Minibinder variants against ClpS

The target is the ATP-dependent Clp protease adapter protein ClpS.

Target sequence: MSKKNDWLDFDQLAEDKVRDALKPPSMYKVMLMNDDYTPMEFVIDVLQKFFSYDVERATQLMLTVHYRGKAICGIFTAEVAETKVAMVNEYARENEHPLLCTLEKA

Starting binder sequence: MKELAQQVIEVGLKYGNNPRKMKAEVRRLVKGIVEDHGVDGAIPVFIIIYHKLKAAKDPDEYKALALLSKIYLEVFLELLKEMDQ

The two are predicted to dock like this:
């Protein structure tokens, strides 16, 4: 059982909880990069399949990739972002497209 | 927007075997949509075409609408780039 001094050290315990709450998990942007070879309809498919966009949002985001060279598809924790990048890149290679999915610390 | 989308769909079905003529007509229609309704007007028209494509059961209709959808997005992107210059 904890000592009474541990329980009476309430200010120290409160400071530890505040410090832990002020350290959010690292978040990562998952991005698609433009290229001259991947069909626009494939990019729409990727956005719907792996990022759950409806066709309107997927189309807008695909146009952003072409117009600006890249687009953020979502922001995730490190493990989720790494999984999204791996799955998208594998799917693109299976379909023989050079589409590149990357991540960057948010 | 349904009436505009129907005009574009009719072009896709009419010129399904003539991509050059299809693209020329689609460019004229999309340019008119953008002039009358702004850039934001072209996306709802595409969404109606997309749904028509996904509902198509006839293989020849499906092929024509798939080509139309591809040409529509090409034309739209080209117009956006021209407007940015």
């Amino acid at each position: 059982m904890s000592k009474k001094n541990d329980w009476l050290d309430f200010d120290q315990l409160a400071e530890d909880k505040v410090r832990d709450a002020l350290k959010p998990p690292s978040m990562y942007k998952v991005m698609l990069m433009n290229d001259d070879y991947t069909p626009m309809e494939f990019v729409i498919d990727v956005l719907q399949k792996f990022f759950s966009y409806d066709v309107e949002r997927a189309t807008q985001l695909m146009l952003t990739v072409h117009y600006r060279g890249k687009a953020i598809c979502g922001i995730f924790t490190a493990e989720v972002a790494e999984t999204k990048v791996a799955m998208v890149n594998e799917y693109a290679r299976e379909n023989e497209h050079p589409l590149l999915c990357t991540l960057e610390k948010a | 927007m349904k009436e505009l989308a129907q005009q574009v769909i009719e072009v896709g079905l009419k010129y399904g075997n003539n991509p050059r003529k299809m693209k020329a007509e689609v460019r004229r229609l999309v340019k008119g949509i953008v002039e009358d309704h702004g850039v934001d007007g072209a996306i709802p028209v595409f969404i109606i075409i997309y749904h028509k494509l996904k509902a198509a059961k006839d293989p020849d209709e499906y092929k024509a609408l798939a080509l139309l959808s591809k040409i529509y997005l090409e034309v739209f992107l080209e117009l956006l780039k021209e407007m940015d210059q």

Every structure, outcome and effect on binding described here is predicted by computation, not measured.

1. I43N changes binder Ile43, which sits on helix 3 against target Gln60. The variant ranks lower than the starting design, which remains the baseline. It cannot be placed reliably on ClpS, so its contacts are unknown. A polar amide is probably a poor substitute for the hydrophobic surface of isoleucine.

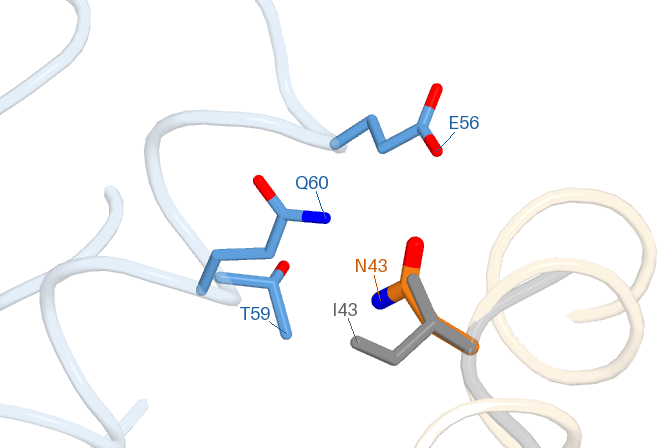
I43N laid onto the earlier design's pose near target Glu56, Thr59 and Gln60, with the old side chain gray, the new one orange and target residues blue. In every panel, a dashed line is a polar contact in that particular model; the text goes by what most predictions agree on, which may be fewer bonds.

2. L53K puts a positive charge on binder helix 3, where Leu53 has no consistent contact with the target. The variant ranks far higher and becomes the baseline. Lys53 forms a salt bridge with target Glu41, while binder Ser69 gains a hydrogen bond to the same glutamate and binder Phe46 gains contact with target Ile44. The charge pair likely anchors the helix and helps its neighbors settle.

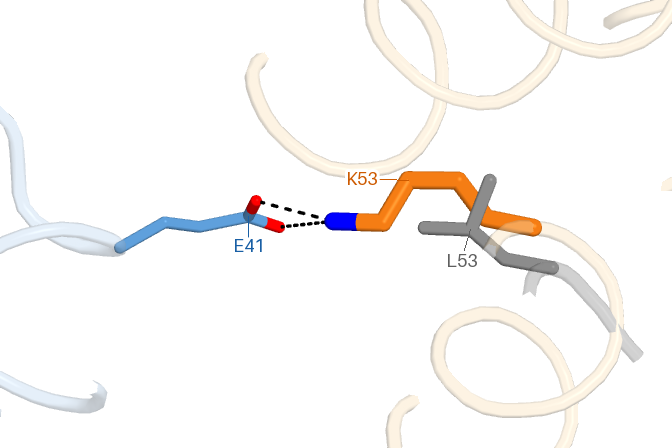
L53K beside target Glu41.

3. K53Y exchanges binder Lys53, the salt-bridge partner of target Glu41, for an aromatic residue. It underperforms by a wide margin in silico, and lysine stays. Tyr53 only grazes Glu41, and the hydrogen bonds from binder Tyr50 to target Gln48 and from binder Ser69 to Glu41 disappear. With both leucine and tyrosine far behind lysine, charge appears to matter more here than bulk.

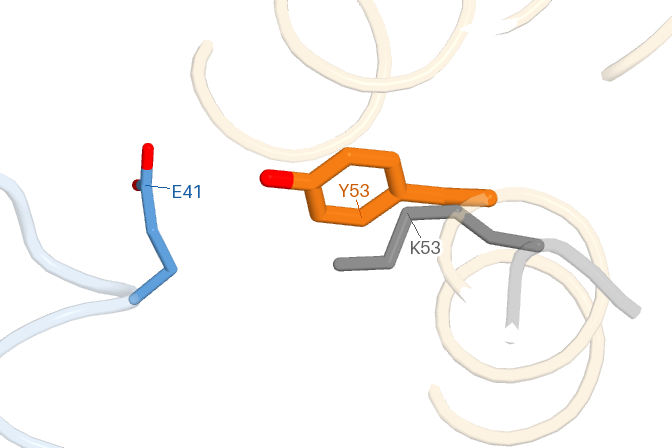
K53Y beside target Glu41.

4. F46M+E74F alters binder Phe46, which rests on target Ile44 and Thr59, and binder Glu74, which meets target Met40 from helix 4. The pair ranks far lower and is dropped. No dependable binding arrangement emerges. Trading a rigid ring for flexible methionine may loosen the packing, but the new phenylalanine could also be responsible.

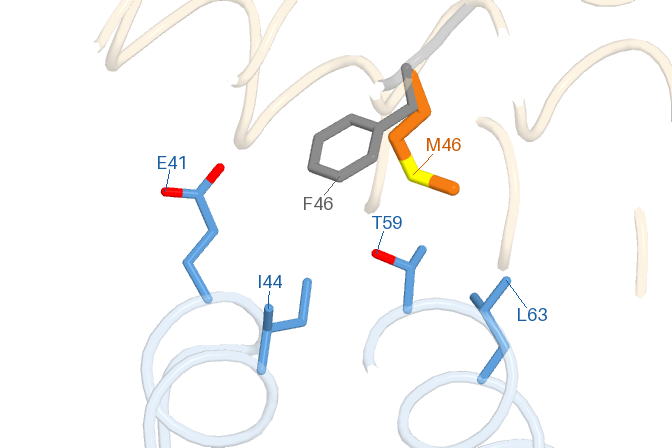
F46M laid onto the earlier design's pose, with target Glu41, Ile44, Thr59 and Leu63.

5. S69A+D84N changes two hydrogen-bonding residues on binder helix 4: Ser69, paired with target Glu41, and Asp84, which both bonds to and lies against target Tyr67. The baseline outperforms this variant in silico. Asn84 keeps both interactions, whereas Ala69 hardly reaches Glu41. The missing serine hydroxyl is the likelier cause, though this trial does not separate the mutations.

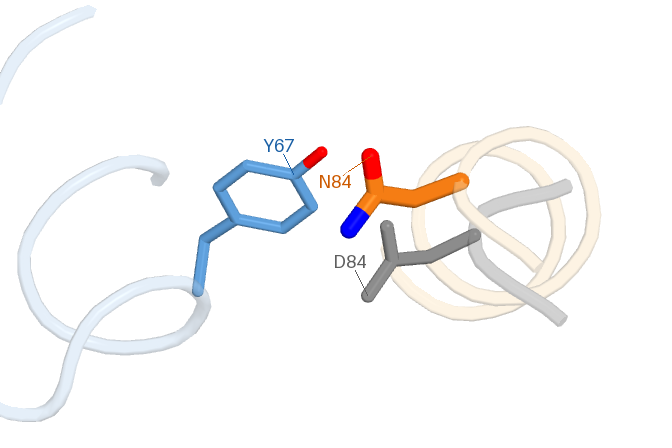
D84N beside target Tyr67.

6. I47V+Y50D modifies binder Ile47, which touches target Val55 and Glu56, and binder Tyr50, which covers Val55 and hydrogen-bonds to target Gln48. The result ranks lower, leaving the baseline in place. Val47 retains both partners, but Asp50 loses the tyrosine's contacts and brings a negative charge close to target Glu41. Repulsion and lost packing at position 50 are plausible explanations.

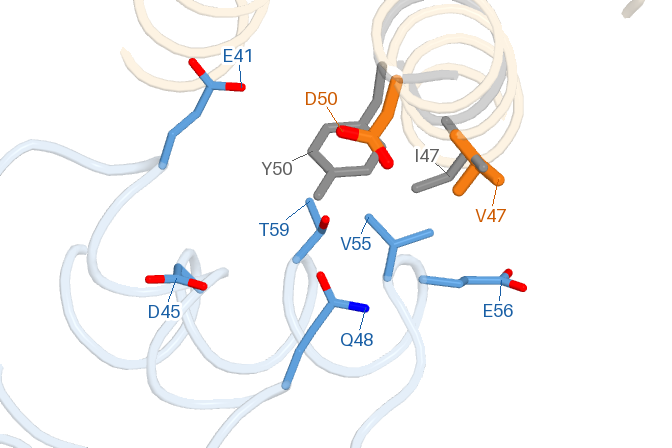
I47V+Y50D with target Glu41, Asp45, Gln48, Val55, Glu56 and Thr59.

7. L73M+F76D replaces two hydrophobic residues on binder helix 4: Leu73, against target Met40 and Met62, and Phe76, against target Leu63. This variant ranks far lower and is set aside. The binder adopts a different pose, with Met73 on target Val80, Thr83, Lys84 and Met87, and Asp76 without a stable partner. The cost of burying a carboxylate against Leu63 may disfavor the original site, although neither mutation is tested alone.

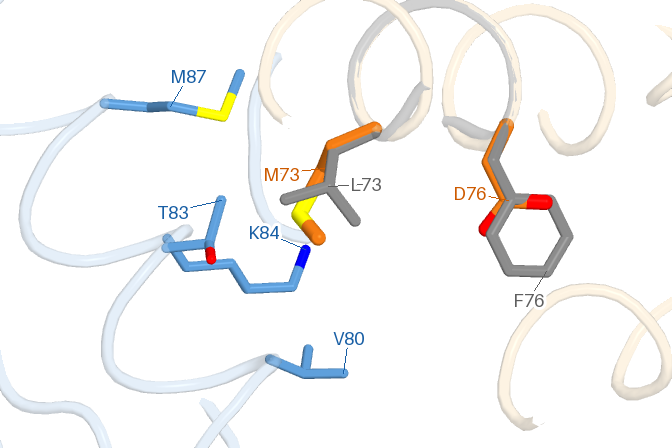
L73M+F76D with the old binder laid onto the new pose, near target Val80, Thr83, Lys84 and Met87.

8. P44K+L80I changes binder Pro44, which has no regular target contact, and binder Leu80, which just brushes target Tyr67. The variant ranks higher, and both mutations enter the baseline. Ile80 sits against target Leu63 and Tyr67, Lys44 lightly touches target Glu56, and binder Tyr50 gains a hydrogen bond to target Asp45. Closer packing, removal of a proline from helix 3 and a positive charge near an acidic surface could each contribute.

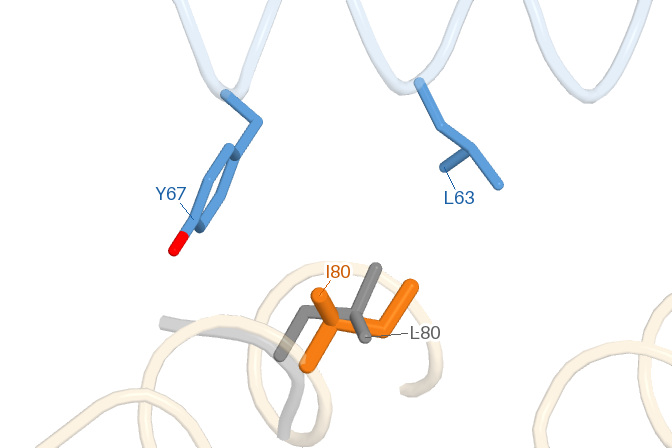
L80I with target Leu63 and Tyr67.

9. I43Q+Y50F alters binder Ile43, now against target Thr59, Gln60 and Leu63, and binder Tyr50, which bonds to target Asp45 and rests on target Val55. It underperforms heavily in silico and is not kept. The binder relocates: Gln43 meets target Met33 and Leu100 and hydrogen-bonds to the backbone of target Asn34, while Phe50 lies on target Arg93, Glu96, His97 and Pro98. Added polarity at 43, the lost hydroxyl at 50, or both may undermine the original pose.

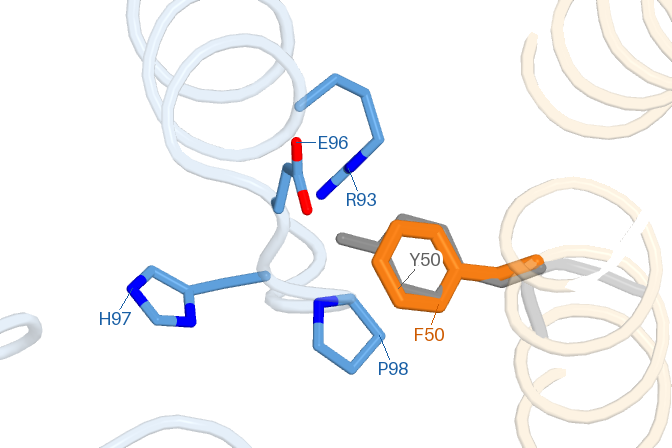
Y50F with the old binder laid onto the new pose, near target Arg93, Glu96, His97 and Pro98.

10. I47V alone trims one carbon from binder Ile47, which lies on target Val55 and Glu56. It outperforms the baseline in silico and is carried forward. Val47 keeps the same partners and binder Ile43 now also reaches Glu56, although binder Tyr50 loses its bond to target Asp45. The smaller side chain may let helix 3 seat more comfortably. This also points to Y50D as the liability in trial 6.

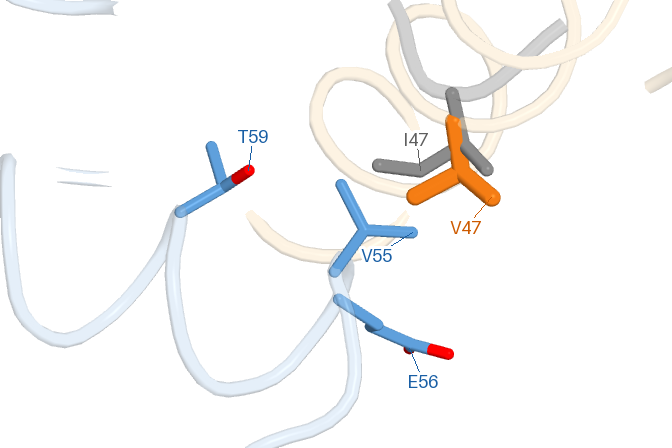
I47V with target Val55, Glu56 and Thr59.

11. D84N alone neutralizes binder Asp84, which hydrogen-bonds to and leans on target Tyr67. The ranking is essentially unchanged, so the baseline keeps aspartate. Asn84 still touches Tyr67 but without the hydrogen bond, and binder Ile80 loses contact with that ring. These interactions seem to carry little weight, which supports S69A as the likelier problem in trial 5.

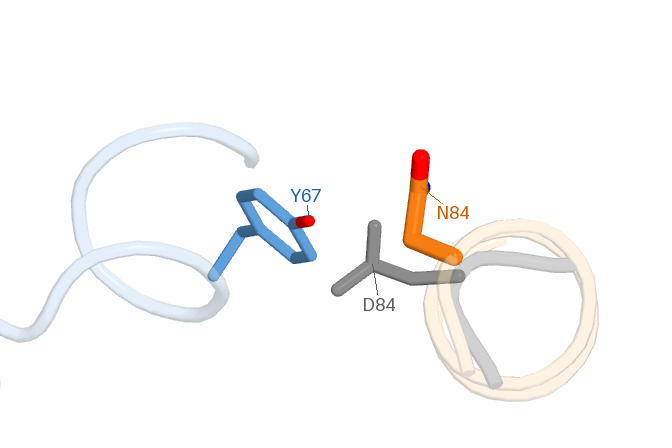
D84N next to target Tyr67.

12. I43E introduces an acid at binder Ile43, which nestles among target Glu56, Thr59, Gln60 and Leu63. The variant ranks far lower, and isoleucine is retained. The prediction offers no trustworthy pose. A glutamate here would probably be partly buried and repelled by Glu56, which fits a larger penalty than that of neutral asparagine.

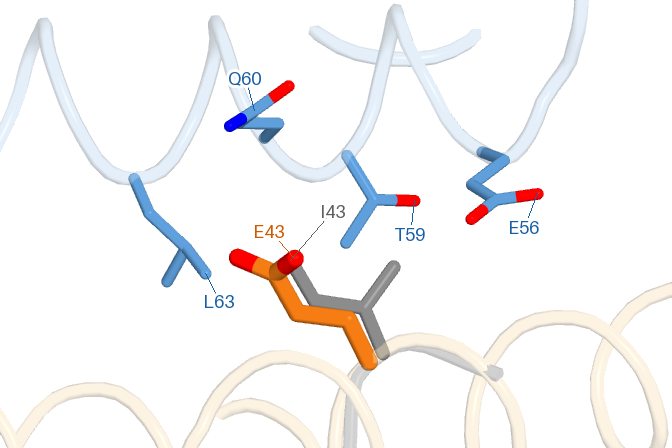
I43E laid onto the earlier design's pose, with target Glu56, Thr59, Gln60 and Leu63.

13. K44Y replaces binder Lys44, which in the current baseline forms a salt bridge with target Glu56. It falls far lower in the ranking and is discarded. The binder's placement becomes uncertain. Losing the charge pair likely hurts, but earlier designs dock with proline here, so the bulky ring may add a cost of its own.

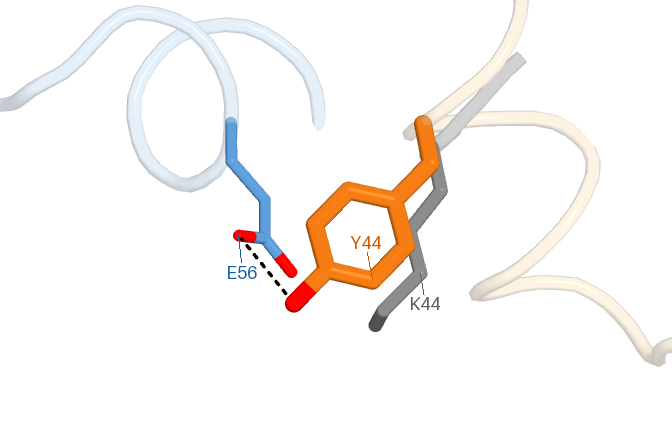
K44Y with target Glu56.

14. F46A+K53R changes binder Phe46, seated on target Ile44 and Thr59, and binder Lys53, paired with target Glu41. The baseline far outperforms this combination in silico and stands. There is no reliable pose to inspect. Because arginine preserves the charge while alanine removes the whole ring, F46A is the stronger suspect, though the two effects are not separated.

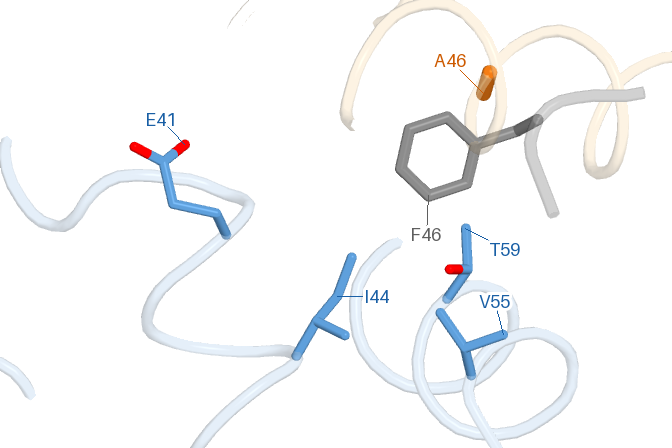
F46A with target Glu41, Ile44, Val55 and Thr59.

15. F46S puts a small polar residue in place of binder Phe46 and its contacts with target Ile44 and Thr59. The variant ranks far lower, so phenylalanine stays. The binder docks differently, with Ser46 hydrogen-bonding to target Gln60, partly through backbone atoms. Together with the methionine and alanine variants, this single mutation suggests that the aromatic ring helps hold the original pose.

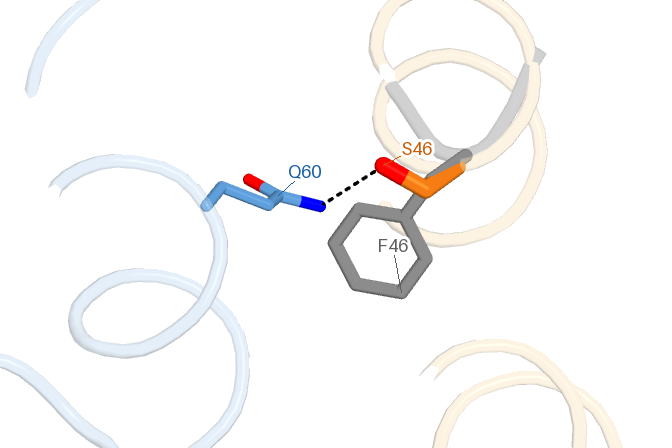
F46S with the old binder laid onto the new pose, beside target Gln60.

16. L77F enlarges binder Leu77, which contacts target Leu63 and His66 from helix 4. It ranks about level with the baseline and is not adopted. Phe77 keeps both partners and adds target Tyr67, while binder Leu73 picks up target Glu41. There appears to be room for a ring, but the added contacts bring no evident benefit.

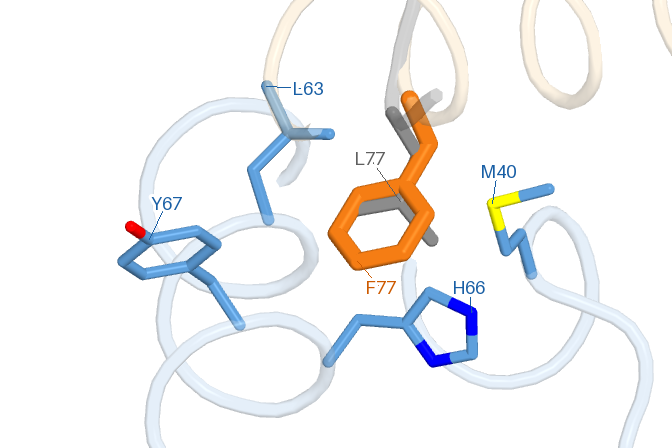
L77F with target Met40, Leu63, His66 and Tyr67.

17. F76L+L77N changes binder Phe76, on target Leu63, and binder Leu77, on target Leu63 and His66. The pair ranks higher and becomes the baseline. Leu76 still meets Leu63, and Asn77 lies against target Met40 and His66. Binder Leu73 gains target Glu41 and binder Lys81 gains His66, while binder Glu74 leaves Met40. Smaller side chains may allow helix 4 to reseat, but neither mutation can be credited alone.

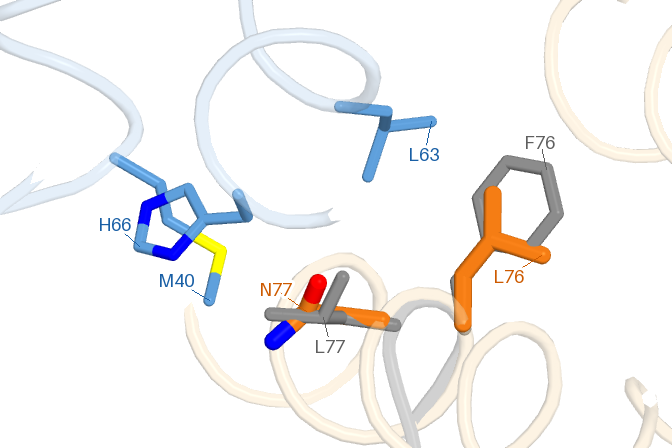
F76L+L77N with target Met40, Leu63 and His66.

The best design overall carries P44K+I47V+L53K+F76L+L77N+L80I. It ranks far higher than the start, and its interface is predicted with confidence.

Final binder sequence: MKELAQQVIEVGLKYGNNPRKMKAEVRRLVKGIVEDHGVDGAIKVFVIIYHKKKAAKDPDEYKALALLSKIYLEVLNELIKEMDQ

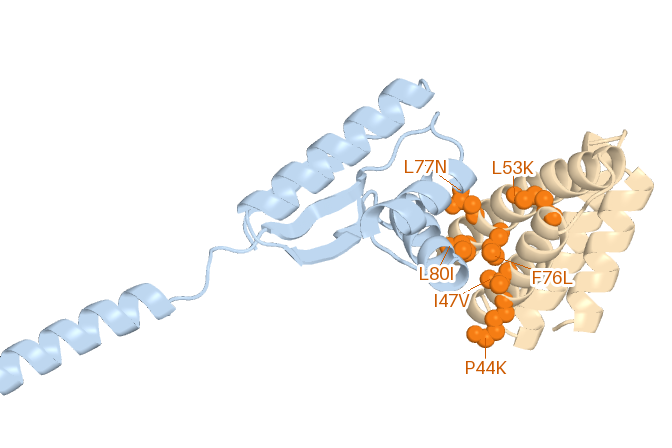
The whole final complex, with the target pale blue, the binder pale orange and side chains that differ from the start as orange spheres.

The predictions favor a hydrophobic center on binder helix 3, flanked by positive charges. Binder Ile43 covers target Glu56, Thr59, Gln60 and Leu63, and aromatic Phe46 rests on target Ile44 and Thr59. Compact Val47 and Tyr50 of the binder share target Val55, with the tyrosine also hydrogen-bonding to target Gln48. Lysines at binder positions 53 and 44 pair with target Glu41 and Glu56 respectively, and the evidence for charge is clearest at 53.

On helix 4, the favored design sets aliphatic Leu73, Leu76 and Ile80 against target Met40, Met62, Leu63 and Tyr67. Binder positions 77 and 84 appear more tolerant. Binder Ser69 may be worth keeping, although its hydrogen bond is not among the final contacts. The predictions argue against polar or acidic residues at binder position 43, loss of the ring at 46, and tyrosine in place of either lysine. Aspartate at binder position 50 or 76 also looks unfavorable, though that inference rests on paired mutations.